Engineer: The target is a sulfurtransferase, with this sequence: MYGEEMTLADLERDNNGYLKDLNEWNEDIAVELSKEEGITLTDDSFKLINFLRNEYINNNANQPNERNMVKSLKDDWKGKLSTKELYVLFPKGPAKQAGKIAGLPETKRKGGY

The starting nanobody, numbered sequentially along its chain, is: EVQLVESGGGLVQPGGSLRLSCAASGRTFSRYIMGWFRQAPGQEREFVALIDKSTDDPDYSDSAKGRFTISRDNAKNTVYLQMNSLKPEDTGVYFCAALSDDDITLSYWGQGTQVTVSS

The two are predicted to dock like this:
């Protein structure tokens, strides 16, 4: 049990449940967050989560909109990708919900559903 | 700009049915992914059903599958949600939405219609 990774209960979160330190995130934390949101993460879910984390960490804290998500992920997606498929994965909004599960700060953008 | 007006909400007993309508006016209705979202008290708004214009290809949330049917009538600029086998957890305000296929920042929302499922 020594060296066990931190659980979500060990991490600081803001009043809306967003992680305060994105560097404490890992895939097990993402799964715990997804359970709170009532969704099961798939490989396609992680494609979006990893894209969002990369844009934030490596691209000047960019938080893409749903159009940019579709454009960026379309070529590597198995099957059809449109905004509908993103909502199937993240029913409360792909930008908002996937961003939260990705351990990223809350967006302030209108229409983040 | 698209204006959306929902109707058809009401009070219904568990196991009952309702049909929601959303009348759209303004710019090109036929170019939008149309759909329904709902918001229960104290909850975030969530996806219920979406339908693509060009293929009439619907997608449903897990809670809606098998019970709800979305359809659209482009001649009337109207989208519908047939809700069957209603449960108390379906209670909430149901919003019609027009989502751009390639630019979500231009989405449009109705004012909502209340659905209450209660004995």
């Amino acid at each position: 049990m020594y060296g066990e990774e931190m659980t979500l209960a060990d991490l600081e979160r803001d009043n809306n449940g967003y992680l305060k330190d994105l560097n404490e995130w890992n895939e097990d934390i993402a799964v715990e967050l997804s359970k709170e949101e009532g969704i099961t993460l798939t490989d396609d879910s992680f494609k979006l989560i990893n894209f969002l984390r990369n844009e934030y960490i490596n691209n000047n804290a960019n938080q893409p909109n749903e159009r940019n998500m579709v454009k960026s992920l379309k070529d590597d997606w198995k099957g059809k990708l449109s905004t509908k498929e993103l909502y199937v994965l993240f029913p409360k909004g792909p930008a908002k919900q996937a961003g939260k599960i990705a351990g990223l700060p809350e967006t302030k953008r209108k229409g983040g559903y | 700009e698209v204006q959306l007006v929902e109707s058809g909400g009401g009070l219904v007993q568990p196991g009952g049915s309702l049909r929601l309508s959303c009348a759209a006016s303004g710019r090109t209705f036929s170019r939008y992914i149309m759909g329904w979202f709902r918001q229960a008290p104290g909850q975030e708004r969530e996806f219920v059903a979406l339908i693509d214009k060009s293929t009439d290809d619907p997608d449903y949330s897990d809670s809606a599958k098998g019970r709800f049917t979305i359809s659209r009538d482009n001649a009337k600029n109207t989208v519908y949600l047939q809700m069957n086998s209603l449960k108390p957890e379906d209670t909430g305000v149901y919003f019609c939405a027009a989502l751009s296929d390639d630019d979500i920042t231009l989405s449009y929302w109705g004012q909502g219609t209340q659905v209450t499922v209660s004995s």

Analyst: All structures and binding outcomes here are computational estimates, and none has been measured.

Engineer: The first round makes T28S and M34S in the binder's CDR1 and D52S in CDR2. T28 and M34 have no lasting target contact, while D52 rests against target K84. Could these replacements weaken the interaction?

Analyst: Unlikely; they are predicted to strengthen it, and this variant becomes the current lead. S28 and S34 stay off the target, and S52 only grazes K84. The contacts don't explain the gain, and no single replacement can take the credit.

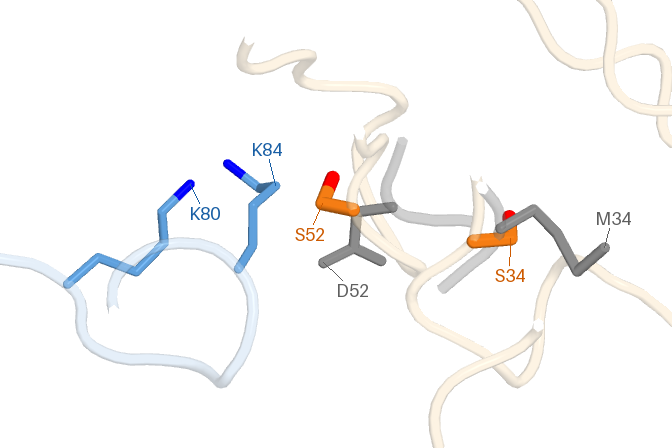
D52S and M34S with target K80 and K84, showing old side chains in gray, new ones in orange and target residues in blue. These views use one predicted model apiece and draw its polar contacts as dashes; some don't hold up in repeat predictions, and the text doesn't count them.

Engineer: In CDR3, S107 lightly brushes target R67 and G112. Is S107A worth synthesizing if my goal is tighter binding?

Analyst: Probably not; predicted binding looks unchanged, so S107 stays. Alanine makes no consistent contact, which suggests that the serine hydroxyl and its faint contacts contribute little.

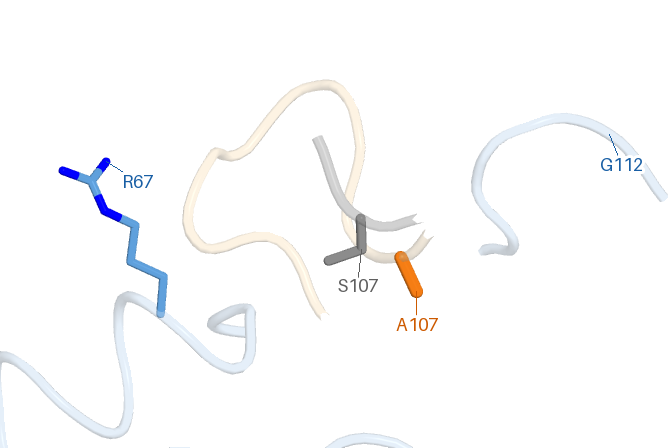
S107A with target R67 and G112.

Engineer: Next are S100L and L106Y in CDR3. S100 grazes target R67 and T83, and L106 lies against target Y113. Which binds more strongly, the variant or the current lead?

Analyst: The current lead, by prediction, so it stays. L100 finds no stable partner, and Y106 only brushes R67. Binder L99 moves from target Y87 to T83, binder D102 shifts its backbone hydrogen bond from R67 to T83, and binder D103 approaches the like-charged target E66. The larger side chains may seat the loop less well.

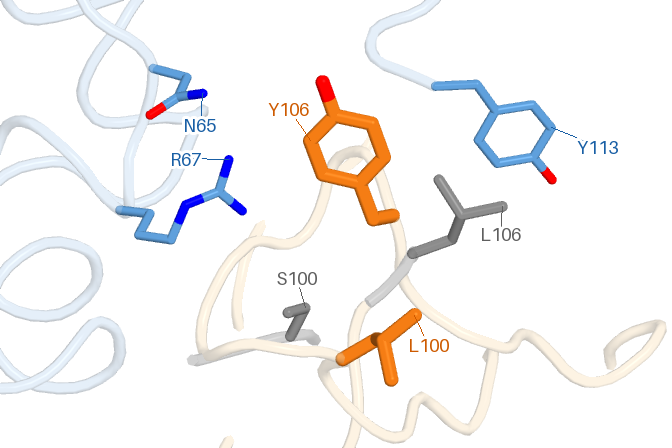
L106Y and S100L with target N65, R67 and Y113.

Engineer: Take S54D in CDR2 with T105D in CDR3. S54 has no regular target contact, and T105 just reaches target R67. Does the variant gain or lose affinity?

Analyst: It gains predicted affinity, and both replacements join the current lead. Neither aspartate holds a contact in this model, but binder D103 gains a salt bridge to R67. Extra negative charge plausibly suits a site rich in lysine and arginine, though the two effects can't be separated.

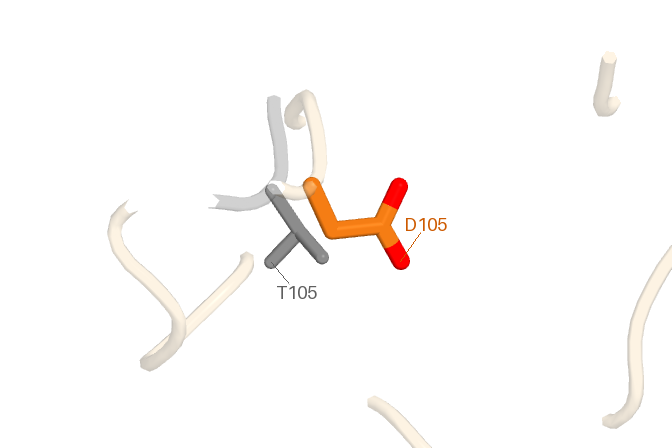
T105D, with no target residue near enough to be drawn.

Engineer: Binder S107 now has no consistent partner. Could S107R weaken the interaction?

Analyst: Yes, it is predicted to, so serine stays. The arginine forms a salt bridge with target E66 and a hydrogen bond to target Y87, so its contacts don't explain the loss. Perhaps confining a long, positive side chain near a basic surface costs more than those bonds return.

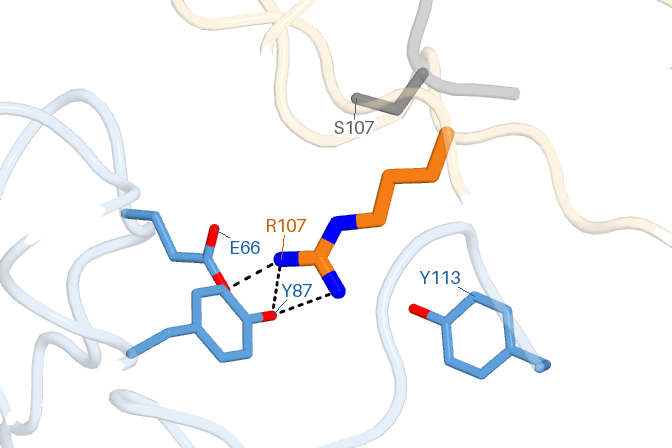
S107R with target E66, Y87 and Y113.

Engineer: D103 in CDR3 forms salt bridges with target R67 and K71. Is D103P worth making for tighter binding?

Analyst: Probably not; computed binding is about the same, and D103 stays. Proline nestles against target R67, N68 and K71. Binder I33 gains contact with target S82, while binder L99 and the S100 backbone engage target T83. These contacts may compensate for the lost salt bridges.

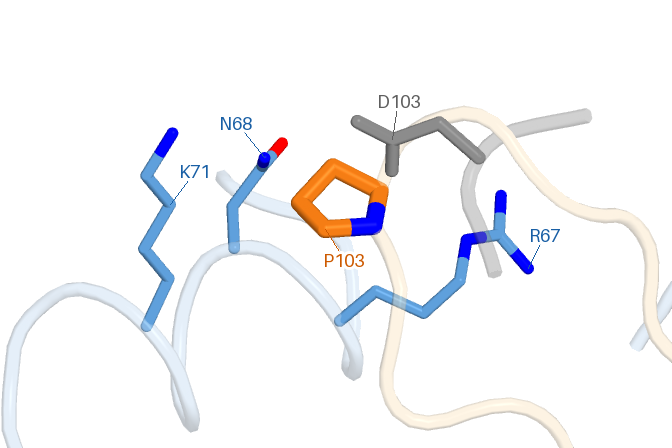
D103P with target R67, N68 and K71.

Engineer: This round combines I51D, D57N and D59F in CDR2. I51 and D57 skim target K84. D59 lies against target K84 and V88, forming a salt bridge with K84 close to the like-charged target E85. How does the variant rank against the current lead?

Analyst: The current lead is predicted to bind far more strongly and is kept. The variant can't be placed reliably on the target, so its contacts are unknown. Losing the salt bridge could hurt, as could putting a charge at 51, which usually faces a nanobody's core.

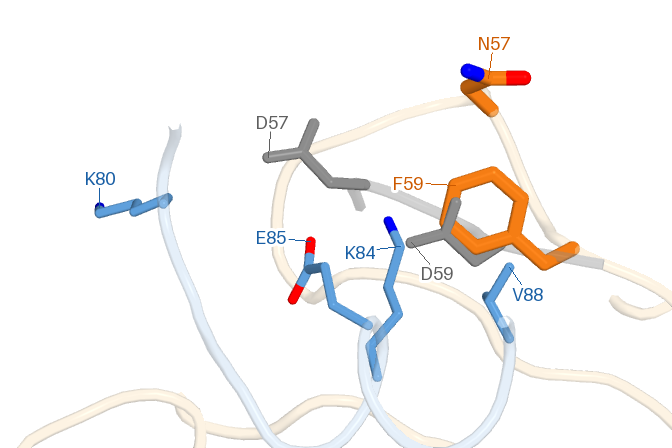
D59F and D57N with target K80, K84, E85 and V88.

Engineer: Now L50Y and P58G in CDR2, with D103G. L50 sits against target K84 and Y87, P58 grazes K84, and D103 pairs with target R67 and K71. Is affinity gained or lost?

Analyst: A large loss is predicted, so none is kept. The binder shifts on the target: Y50 meets K84 and V88 instead of Y87, G58 has no lasting contact, and G103 only brushes target S82. Tyrosine may be too bulky here, and the glycines may loosen their loops.

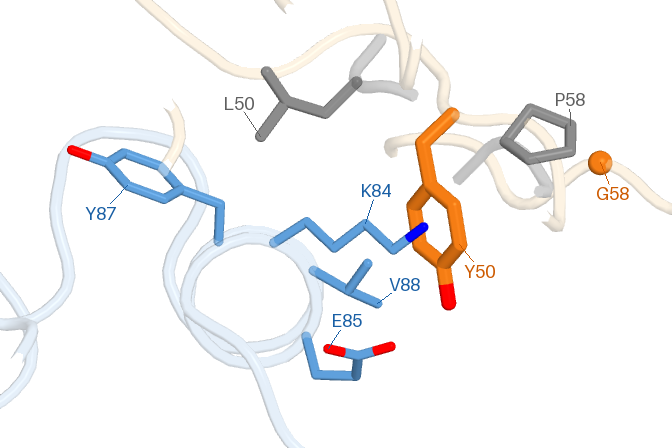
L50Y and P58G with target K84, E85, Y87 and V88.

Engineer: L50Q and D103N replace that same leucine against target K84 and Y87, and the aspartate paired with target R67 and K71. Could they weaken the interaction?

Analyst: Yes, severely in the prediction, and the current lead stands. No dependable binding arrangement emerges. Since 103 tolerates losing its charge to proline, I suspect the polar glutamine at a hydrophobic contact, but this round doesn't isolate it.

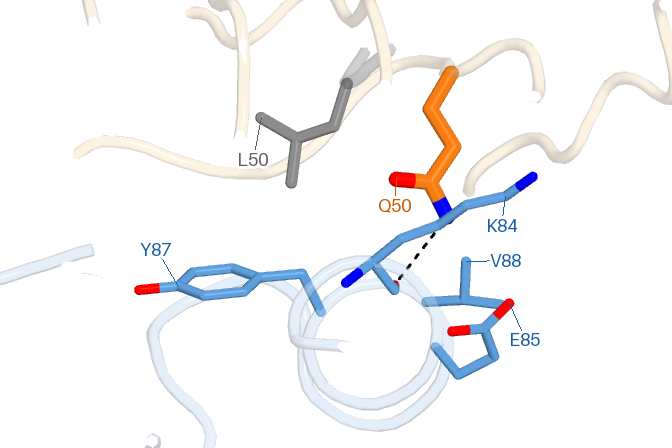
L50Q with target K84, E85, Y87 and V88.

Engineer: I33 in CDR1 rests on target T83 and K84, while binder S107 has no regular partner. Is I33Q with S107Y worth synthesizing?

Analyst: No, it is expected to bind far worse, so both are dropped. Q33 still lies against K84 and hydrogen bonds to its backbone and to target S82. Y107 hydrogen bonds to target E66 and Y87 and touches Y113. Polar groups must shed water to make such bonds, so these may be poor compensation for isoleucine's hydrophobic fit, though either replacement could be responsible.

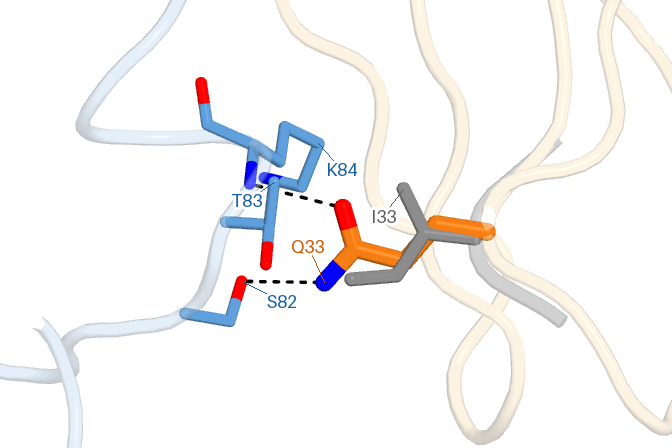
I33Q with target S82, T83 and K84.

Engineer: D101 in CDR3 hydrogen bonds to target T83. Rank D101G against the current lead: which binds more strongly?

Analyst: The current lead is modelled as stronger, so D101 stays. Glycine loses that bond and only skims target R67. The aspartate probably helps anchor the loop, and glycine's flexibility may add to the cost.

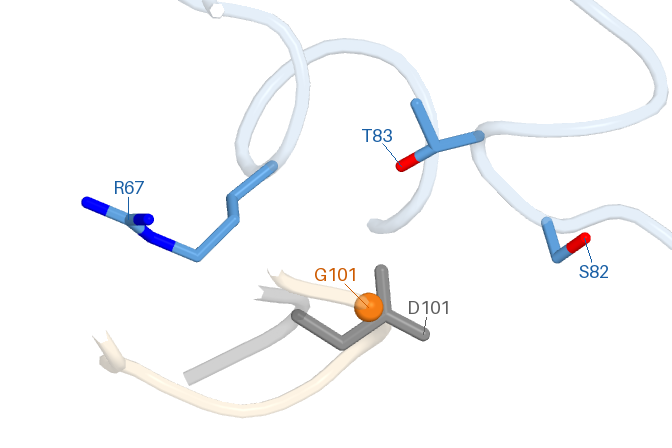
D101G with target R67, S82 and T83.

Engineer: Consider I33L, L99I and S107Y. I33 contacts target T83 and K84, L99 in CDR3 leans on target Y87, and S107 has no stable contact. Does this variant gain or lose affinity?

Analyst: It loses predicted affinity and is set aside. L33 keeps the same partners, but I99 loses Y87. Y107 presses against target E66, Y87 and G112, hydrogen bonding to E66 and Y87. The binder shifts, its D103 loses the salt bridge to target R67, and its D105 nears the negative E66. Altered branching at 99 or bulk at 107 may displace CDR3.

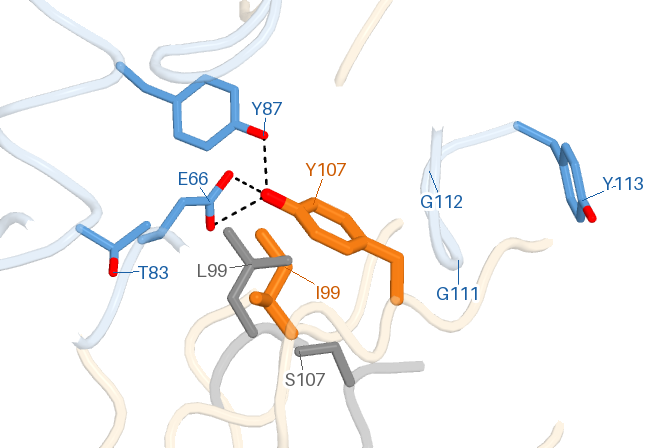
S107Y and L99I with target E66, T83, Y87, G111, G112 and Y113.

Engineer: Next come I33E, I51Y and L99E. On the target, I33 meets T83 and K84, I51 grazes K84, and L99 meets Y87. Could these weaken the interaction?

Analyst: Yes, the prediction is far weaker binding, and none is carried forward. There is no trustworthy bound structure to inspect. Placing charged glutamates at hydrophobic contacts is a likely cause, and tyrosine at 51 might also disturb the fold.

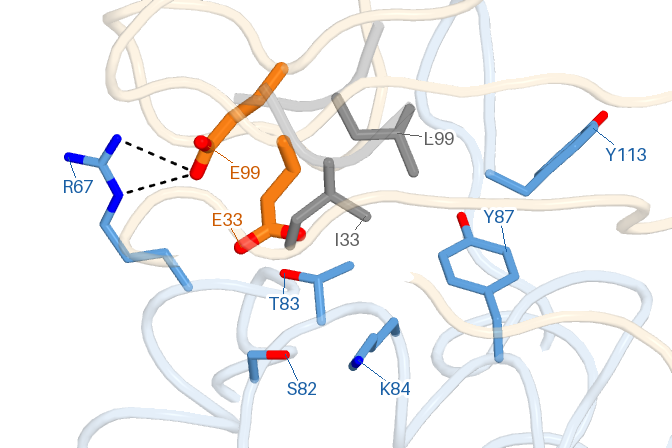
I33E and L99E with target R67, S82, T83, K84, Y87 and Y113.

Engineer: S100 in CDR3 has no consistent target contact in the current lead. Is S100A worth synthesizing for tighter binding?

Analyst: Yes, likely worth it; predicted binding improves, and it becomes the current lead. A100 makes a backbone hydrogen bond to target T83. Beside it, L99 gains contact with T83, and D101 settles against target S82 and bonds to the T83 backbone, although binder D103 loses its salt bridge to target R67. Alanine may favor a loop shape that fits this stretch closely, where the earlier leucine may have been too large.

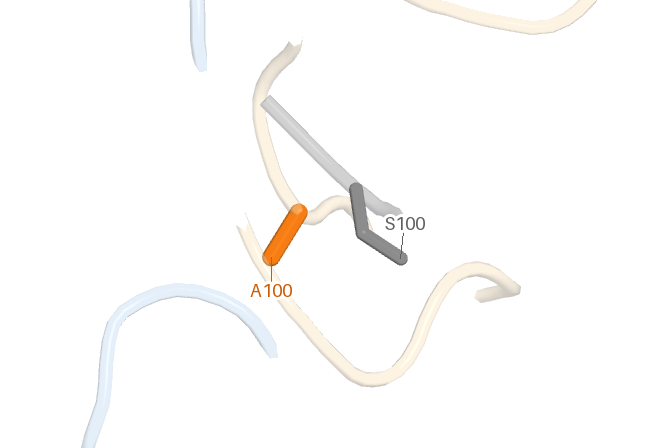
S100A, with no target residue close enough to be shown.

Engineer: S52D restores the starting residue in CDR2, where serine now brushes target K80 and K84. Which binds more strongly, this variant or the current lead?

Analyst: Neither; they are predicted to be equivalent, so S52 stays. The aspartate forms salt bridges with both lysines but also sits near target E85, whose repulsion may offset them. This hints that D52S alone may not account for the first round's gain, although the surrounding sequence has since changed.

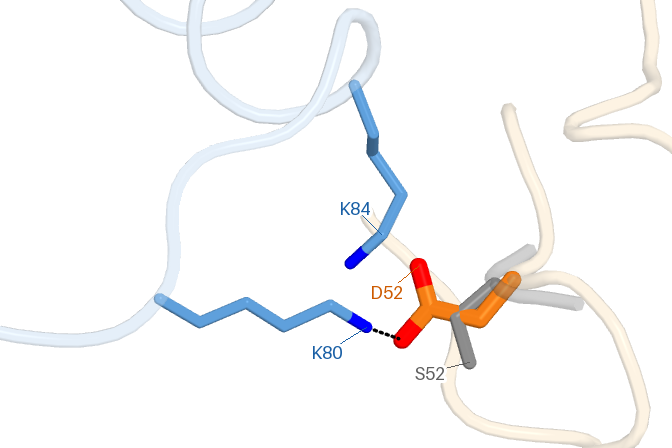
S52D with target K80 and K84.

Engineer: Take S30G, A100S and S107R together. S30 in CDR1 has no lasting contact, A100 has its backbone bond to target T83, and S107 just reaches target E66. Is affinity gained or lost?

Analyst: Computed affinity falls sharply, and the current lead is retained. G30 and S100 hold no contacts, while R107 forms a salt bridge with E66 and a hydrogen bond to target Y87. Binder L99 comes away from T83 and Y87, and binder D102 from target V70. Undoing the helpful alanine and adding the arginine probably both unsettle CDR3.

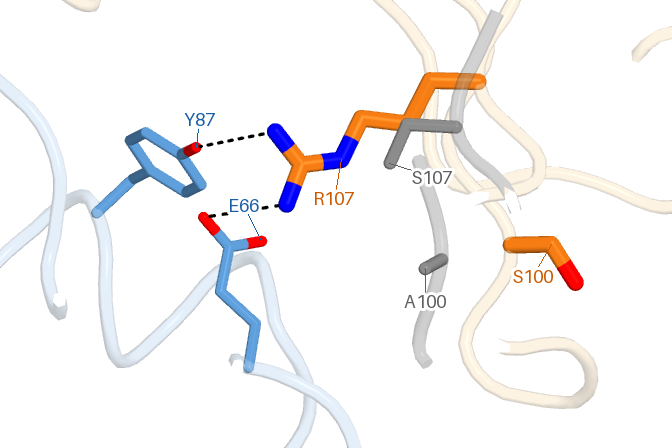
S107R and A100S with target E66 and Y87.

Engineer: With A100 in place and S107 grazing target E66, could S107R alone weaken the interaction?

Analyst: Yes, it is predicted to weaken it, though less than the preceding combination, and S107 stays. Arginine again bonds to target E66 and Y87. Binder D103 and D105 gain contacts with target R67 and N65, respectively, but binder L99 loses T83 and Y87, and A100 loses its backbone bond. The arginine seems to make its bonds at the expense of the loop's fit.

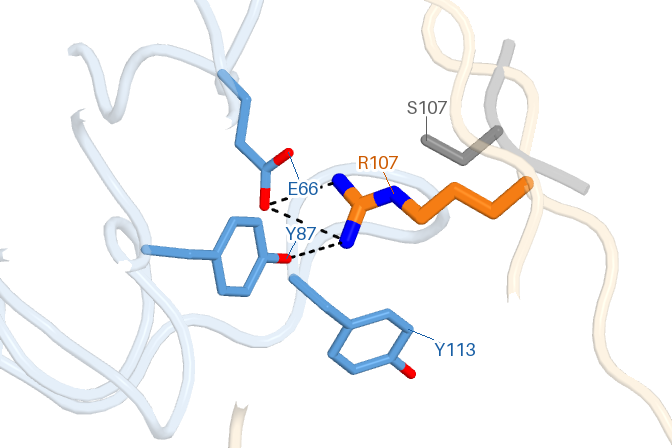
S107R with target E66, Y87 and Y113.

Engineer: Which design comes out best overall?

Analyst: The current lead, carrying T28S, M34S, D52S, S54D, S100A and T105D. It is predicted to bind far better than the start, with a confidently modelled interface. Its sequence is: EVQLVESGGGLVQPGGSLRLSCAASGRSFSRYISGWFRQAPGQEREFVALISKDTDDPDYSDSAKGRFTISRDNAKNTVYLQMNSLKPEDTGVYFCAALADDDIDLSYWGQGTQVTVSS

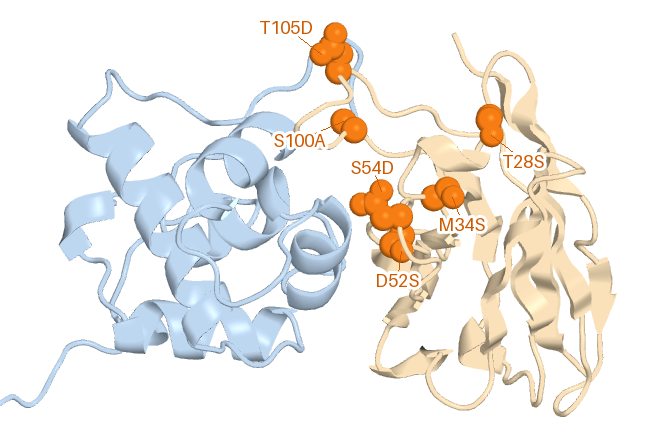
The whole final complex, with the target in pale blue, the binder in pale orange and side chains that differ from the start as orange spheres.

Engineer: What does this target want from a binder?

Analyst: The predictions favor hydrophobic side chains around target Y87, supplied by framework F37 and F47 together with binder L50 and L99. F47 also contacts target V88 and P91, with a backbone hydrogen bond to P91, and binder I33 covers target S82 through K84. In CDR3, they favor a small alanine at 100 and an aspartate at 101, both hydrogen bonded to target T83.

Around that center, they favor acidic residues facing the target's basic ones. In the final model, binder E44 pairs with target K96, D59 with K84, D102 with K74 and D105 with R67. An extra salt bridge is no guarantee of a gain, however, since serine at 52 and proline at 103 do about as well as aspartate.

The predictions disfavor glycine at binder position 101 and arginine at 107, where a small serine or alanine suffices. Variants with polar or charged residues at 33, 50 or 99, or tyrosine at 107, also fare poorly, although that evidence comes only from combined replacements. Overall, they favor preserving the hydrophobic contacts and the fit of CDR3 against target T83 over adding polar bonds that disturb them.